The binder covered a patch of strands and adjoining loops on translation initiation factor IF-1 from the Terrabacteria group, where aliphatic side chains lay beside a histidine and several acidic residues. All structures and binding outcomes described here were predicted by computation, and none came from an assay.

Target sequence: MPRKARYREREKEGEGKKKETIEADGTIIKALPNAMFRVRLDTGHEVLAHISGKMRVYYIRILLGDRVRVELSPYDLTRGRITYRYK

Starting minibinder, 85 residues: SRFEREKAKVLKKIEKIAKGKSKYKPSKPERKVAKAIYKALKKARTLRDIERVERKIRRLAKKEGVKNLQIFLDILVLKVKRKLQ

Modelled complex:
Amino acid sequence: MPRKARYREREKEGEGKKKETIEADGTIIKALPNAMFRVRLDTGHEVLAHISGKMRVYYIRILLGDRVRVELSPYDLTRGRITYRYK
Amino acid sequence: SRFEREKAKVLKKIEKIAKGKSKYKPSKPERKVAKAIYKALKKARTLRDIERVERKIRRLAKKEGVKNLQIFLDILVLKVKRKLQ
């Protein structure tokens, strides 16, 4: 009953649902309440981003100055979801 | 080339906006700007060309008041630009 095997089965299912988003890289410039962050994209634009549920499950900590990947909603590109923290 | 492959991918996304087929449901001003940027990007071959496209995005998006589209286009064109470096 290893949790890894069960989790891997669900991982494939989740990947098939996100084909209409746009990804951008940026830097954390401010931590806000409720796991929200202000991110300066490499383009210079600032967006408001929430940490992804996946990163919460993996206990990924986000700090000022961290480099992150943001998945942006096609309906509001000033808001996004942080999906990865670069080393 | 990686540049041409990325440019083709980006052009396809911009074309959807220009034709009004995006989930975003772009306004008429947004479609107008997207069409102009599509034409400019399609001809771009050098870093200078891409930088001219970036300036055009800023100028047209400000003129037409389409900030959300500006963010979208800036992200996409930067991806293309990075394949030249």

Helix 4 of the binder supplied most of the interface. Its Ile71 rested against target His45 and Leu77, and its Ile75 against target Ile22, Ala24 and Leu41, while its Arg82 formed salt bridges with target Asp25 and Asp42. Each round made substitutions in the parent sequence, meaning the best binder so far, and was judged against it.

In round 1, modelling V33I, Q70K and L78N suggested far poorer binding. Binder Lys70 lost the glutamine's contact with target His45, and Asn78 touched only target Thr43, where leucine had also covered Asp42. Binder position 33, in helix 2, stayed off the interface. Lost packing along helix 4 was a likely cause, although the substitutions were not separated.

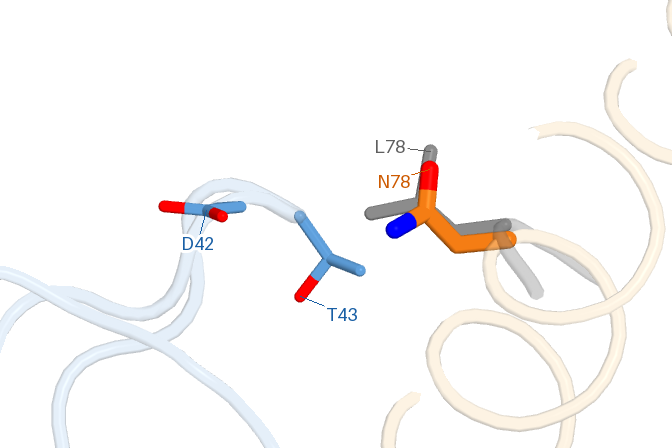
L78N is shown beside target Asp42 and Thr43, with the old side chain gray, the new one orange and target residues blue. Each close-up shows one of several predicted models, with close polar atoms joined by dashes; the text counts only contacts that most of the models share.

In round 2, predicted affinity with K79R improved, and the variant became the parent sequence. Like the lysine, binder Arg79 hydrogen-bonded to the backbone of target Glu23, while binder Ile75 lost contact with target Leu41. The guanidinium group may have offered better bonding geometry, but the contacts did not explain the gain.

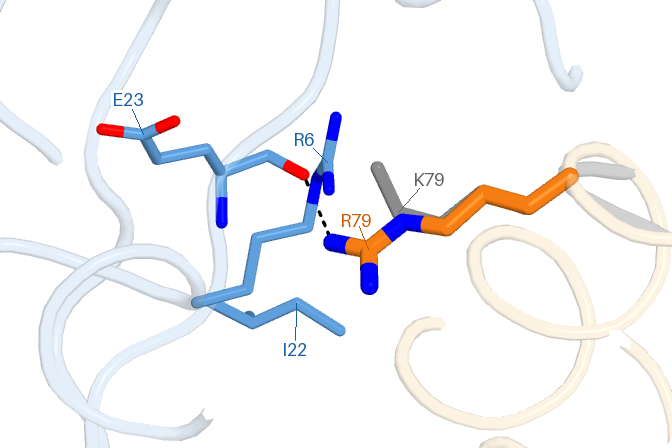
K79R is shown near target Arg6, Ile22 and Glu23, with the old binder laid onto the new pose.

The round 3 variant, with K23Y, Y24R, N68E and D74T, was expected to bind far less tightly than the parent sequence. It could not be placed reliably on the target. Binder Lys23 had made no steady contact, but Tyr24, Asn68 and Asp74 had hydrogen-bonded to target Glu20, Leu77 and His45, respectively. Disturbing these bonds together may have loosened the complex.

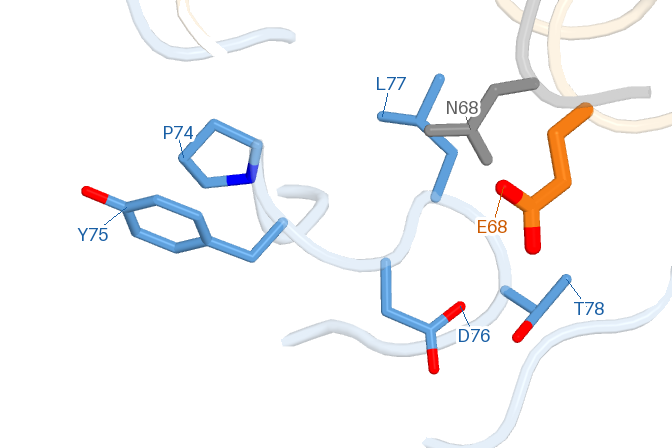
N68E is shown with the target loop from Pro74 to Thr78.

In round 4, the modelled interface after I75E was far less stable. Binder Glu75 still touched target Ile22 and Ala24, and also reached Leu41 and hydrogen-bonded to Thr43. However, the binder shifted, and its Asn68 lost the bond to the backbone of target Leu77. Burying a carboxylate among nonpolar side chains probably cost more than the new contacts returned.

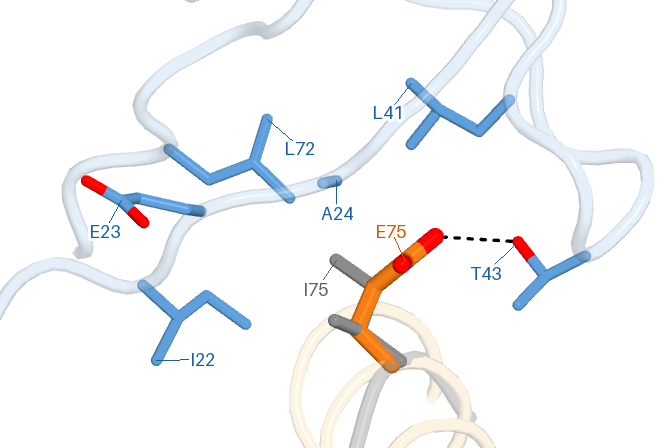
I75E is shown among target Ile22, Ala24, Leu41 and Thr43.

In round 5, introducing I71Y greatly decreased predicted affinity. Binder Ile71 had fitted against target His45 and Leu77, whereas the tyrosine variant had no dependable binding mode. The space there was perhaps too confined for a large ring with a polar tip.

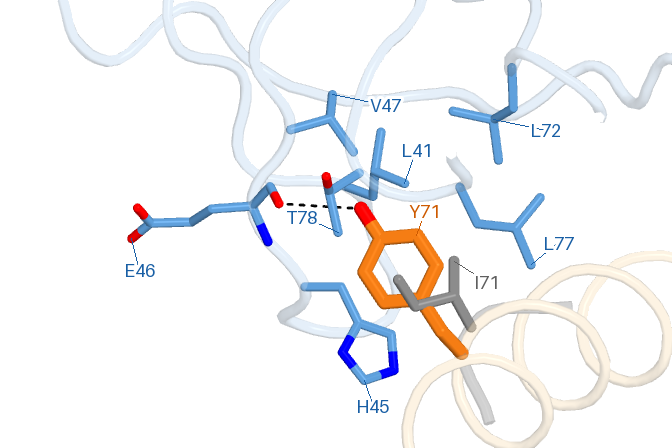
I71Y is shown with target His45, Val47, Leu77 and Thr78.

In round 6, calculations on S22D, K25F and L76Q suggested better binding, and all three were carried forward. In the binder loop, Phe25 settled against target Leu77, which the lysine had not engaged, while position 22 remained free of steady contact. Binder Gln76 only grazed target Ile22, against which the leucine had packed. Elsewhere, binder Tyr24 gained a hydrogen bond to target Glu20 and binder Asn68 gained one to the backbone of target Pro74, though binder Phe72 no longer reached target Leu77. The new aromatic contact was a plausible contributor but was not tested alone.

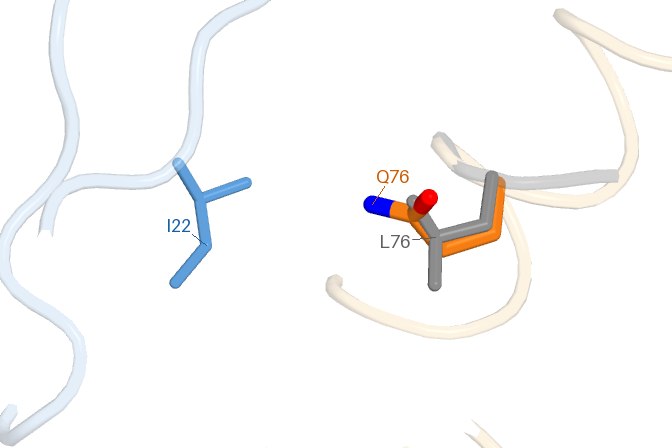
L76Q is shown beside target Ile22.

In round 7, computed affinity with F72M was essentially unaltered, and the parent sequence was retained. Binder Met72 lay against target Ile22 as the phenylalanine had, suggesting that this hydrophobic contact did not require a ring.

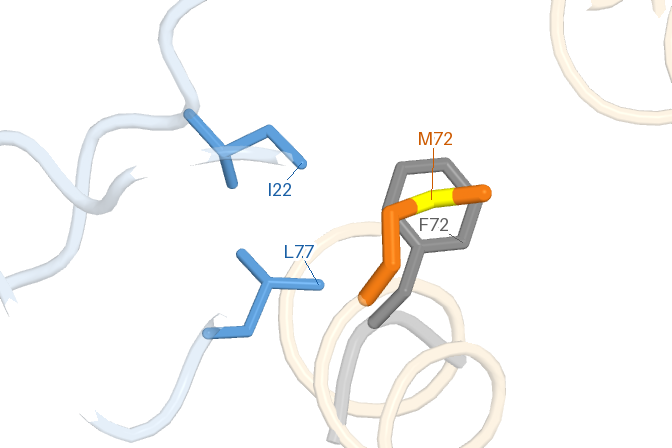
F72M is shown with target Ile22 and Leu77.

The round 8 variant, carrying F25W, I71R and D74L, was predicted to bind much less tightly. Binder Trp25 contacted target Pro74 instead of Leu77. Binder Arg71 kept the isoleucine's neighbours but brought a charge next to target Leu77, and binder Leu74 kept target Thr43 while losing the aspartate's packing and hydrogen bond with His45. Binder Gln70 and Leu78 also lost contacts. Exchanging nonpolar and charged character at positions 71 and 74 of the helix probably mismatched this surface.

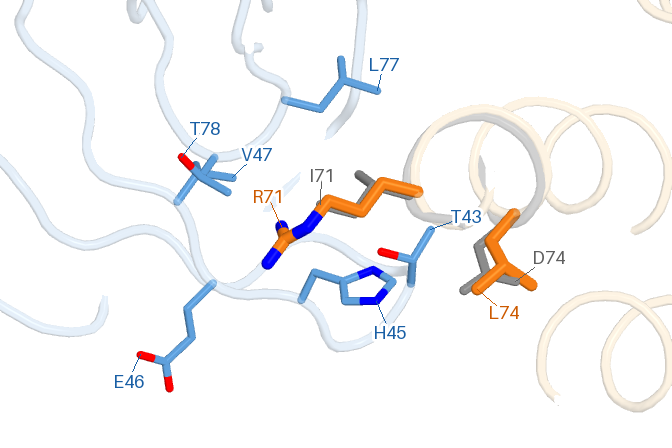
I71R and D74L are shown with target Thr43, His45, Leu77 and Thr78.

In round 9, the interface after Y24F, N68W, I75M and L78Y was predicted to be far less stable. No trustworthy arrangement of the complex emerged. Binder Tyr24 had hydrogen-bonded to target Glu20, and binder Asn68 to the backbone of target Pro74 and Leu77. Removing the hydroxyl and amide may have broken those bonds, while the other substitutions reshaped the helix face that met target Ile22, Ala24, Asp42 and Thr43.

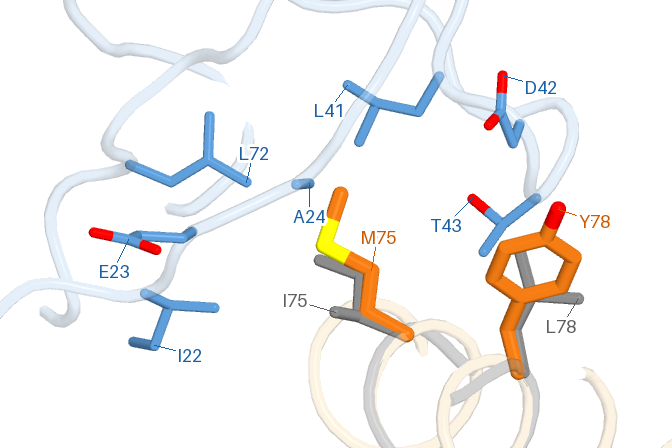
I75M and L78Y are shown near target Ile22, Ala24, Asp42 and Thr43, with the variant laid onto the earlier pose.

In round 10, introducing F25L, Q70N and I75Y sharply lowered computed affinity. The binder's position became uncertain, so new contacts could not be assigned. Its Phe25 and Gln70 had touched target Leu77 and His45, respectively, and both gave way to smaller residues. The tyrosine may have been too bulky for the isoleucine's place on target Ile22 and Ala24.

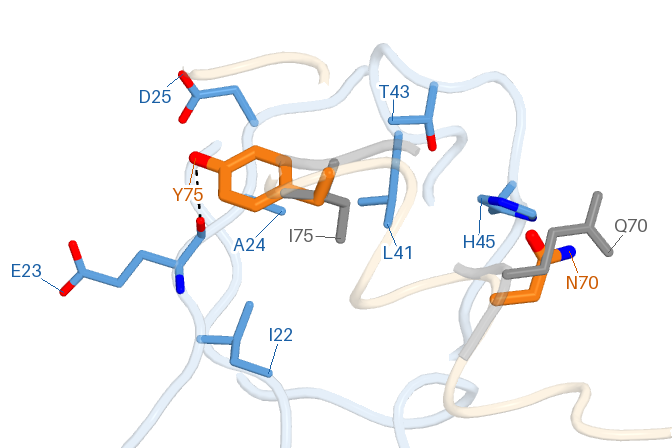
I75Y and Q70N are shown with target Ile22, Ala24 and His45.

In round 11, modelling Y24K, I71S, I75Y and R79N suggested far poorer binding. The variant found no reliable placement. Serine offered little of the nonpolar surface that binder Ile71 had presented to target His45, Leu77 and Thr78, and asparagine may have been too short to keep the bond from binder Arg79 to target Glu23. Neither effect could be separated from the other substitutions.

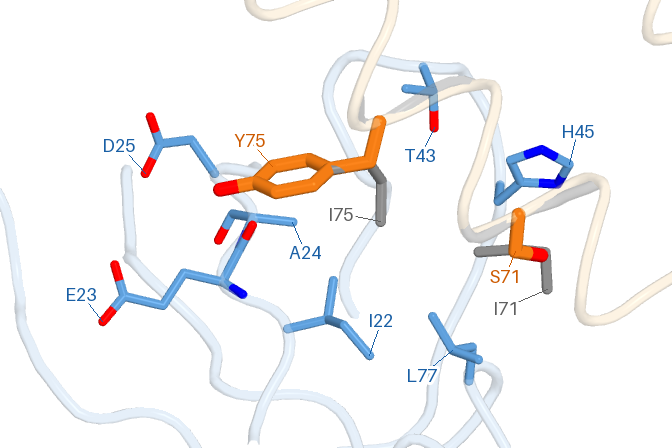
I75Y and I71S are shown near target Ile22, Ala24, His45 and Leu77, with the variant laid onto the earlier pose.

In round 12, predicted affinity with I71M, F72M, D74L and I75H was severely compromised. The bound geometry was unresolved. Because F72M alone had been neutral, the likelier causes were replacement of both binder isoleucines and removal of the aspartate that bonded to target His45.

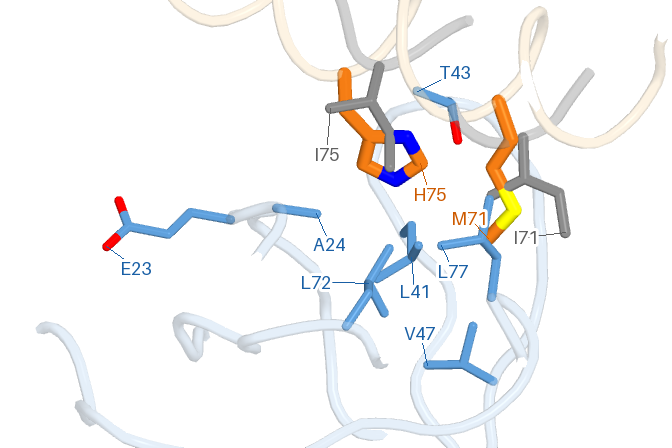
I75H and I71M are shown with target Ala24, Leu41, Thr43 and Leu77.

The round 13 variant, with F25V, F72L, I75F and R82Y, was expected to bind far more weakly. It too lacked a credible bound structure. Tyrosine could not reproduce the salt bridge from binder Arg82 to target Asp42, and phenylalanine, although hydrophobic, may have crowded the site of binder Ile75.

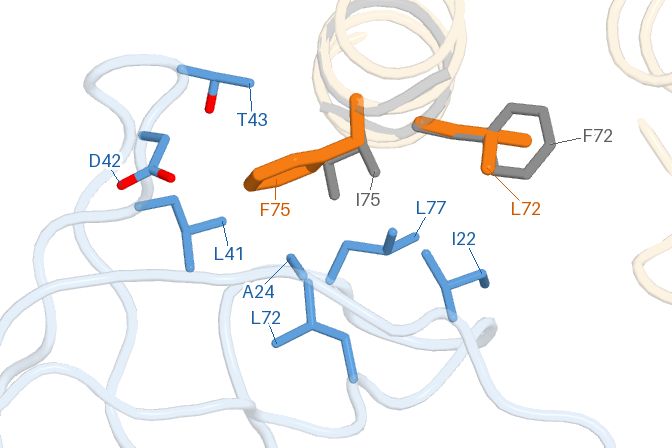
I75F and F72L are shown near target Ile22, Ala24 and Leu77, with the variant laid onto the earlier pose.

In round 14, the modelled interface after K21L, Q70E, F72Y and R82K was about as stable as before, and the parent sequence was kept. Binder Glu70 and Tyr72 preserved the contacts with target His45 and Ile22, respectively, and binder Lys82 kept the salt bridge to target Asp42 without the arginine's packing. Binder position 21 made no steady contact in either form. Binder Tyr24 lost its hold on target Glu20, suggesting that this interaction was dispensable here.

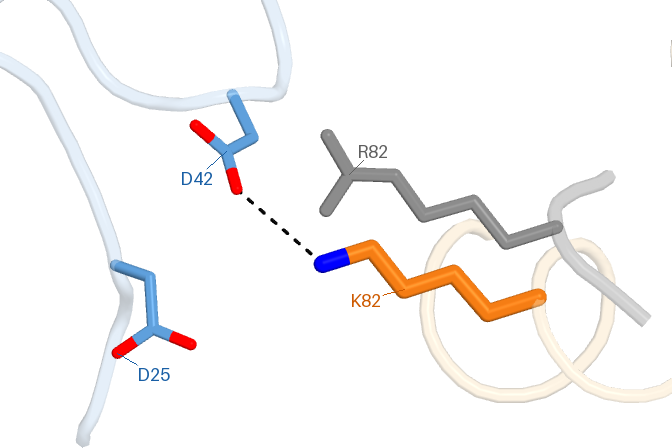
R82K is shown with target Asp25 and Asp42.

In round 15, introducing K23A, F72Y, L78F and R82D decreased predicted affinity. Binder Tyr72 and Phe78 kept their predecessors' partners, and position 23 had none before or after. Binder Asp82, however, lost the salt bridge to target Asp42, and binder Gln70 left target His45. Charge reversal beside an acidic patch was the most plausible cause.

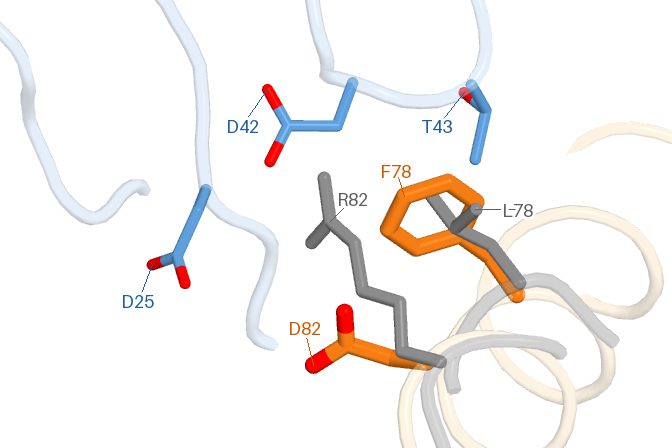
L78F and R82D are shown with target Asp25, Asp42 and Thr43.

In round 16, calculations on E6Q, E51R, Q70F and K83Q suggested better binding, and all four were adopted. Of these binder positions, only 70 touched the target, with phenylalanine replacing glutamine against target His45. An aromatic ring may have packed better on the imidazole, although the other substitutions made the binder more positive overall and could also have contributed.

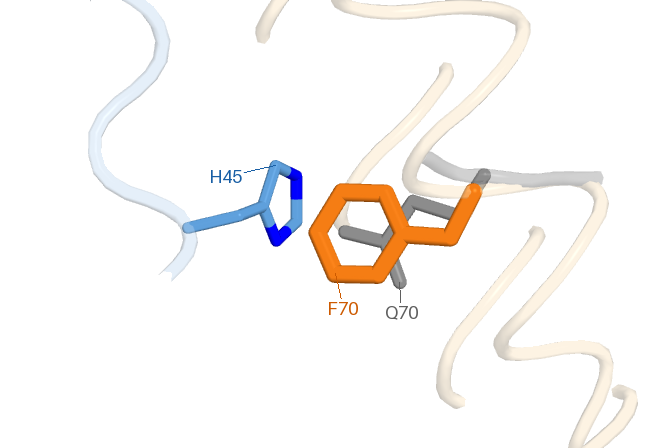
Q70F is shown beside target His45.

The best design combined E6Q, S22D, K25F, E51R, Q70F, L76Q, K79R and K83Q. It was predicted to bind far better than the starting design, with a confidently modelled interface.

Final sequence: SRFERQKAKVLKKIEKIAKGKDKYFPSKPERKVAKAIYKALKKARTLRDIRRVERKIRRLAKKEGVKNLFIFLDIQVLRVKRQLQ

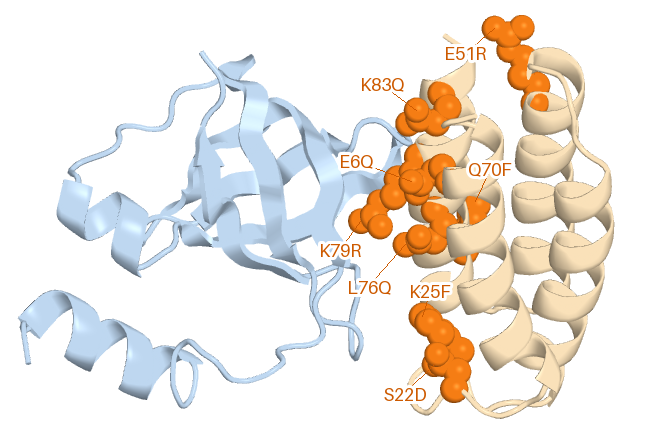
The final complex is shown with the target pale blue, the binder pale orange and side chains that differ from the start as orange spheres.

Overall, the predictions favored a binder helix with isoleucine at position 71, against target His45 and Leu77, and at position 75, against target Ile22 and Ala24. Tyrosine at the former and glutamate at the latter were each strongly disfavored alone, and every combination replacing either isoleucine fared much worse. Around this core, the favored binders kept Asn68 and Asp74 for hydrogen bonds, Tyr24 and Leu78 for packing, and a positive residue at 82 facing target Asp42, although that evidence came from combined substitutions. Arginine was preferred to lysine at binder position 79, phenylalanines at 25 and 70 accompanied gains, and position 72 tolerated methionine or tyrosine. The predictions argued against charged or aromatic replacements for the core isoleucines, loss of the hydrogen bond to target His45, and an acidic side chain opposite target Asp42.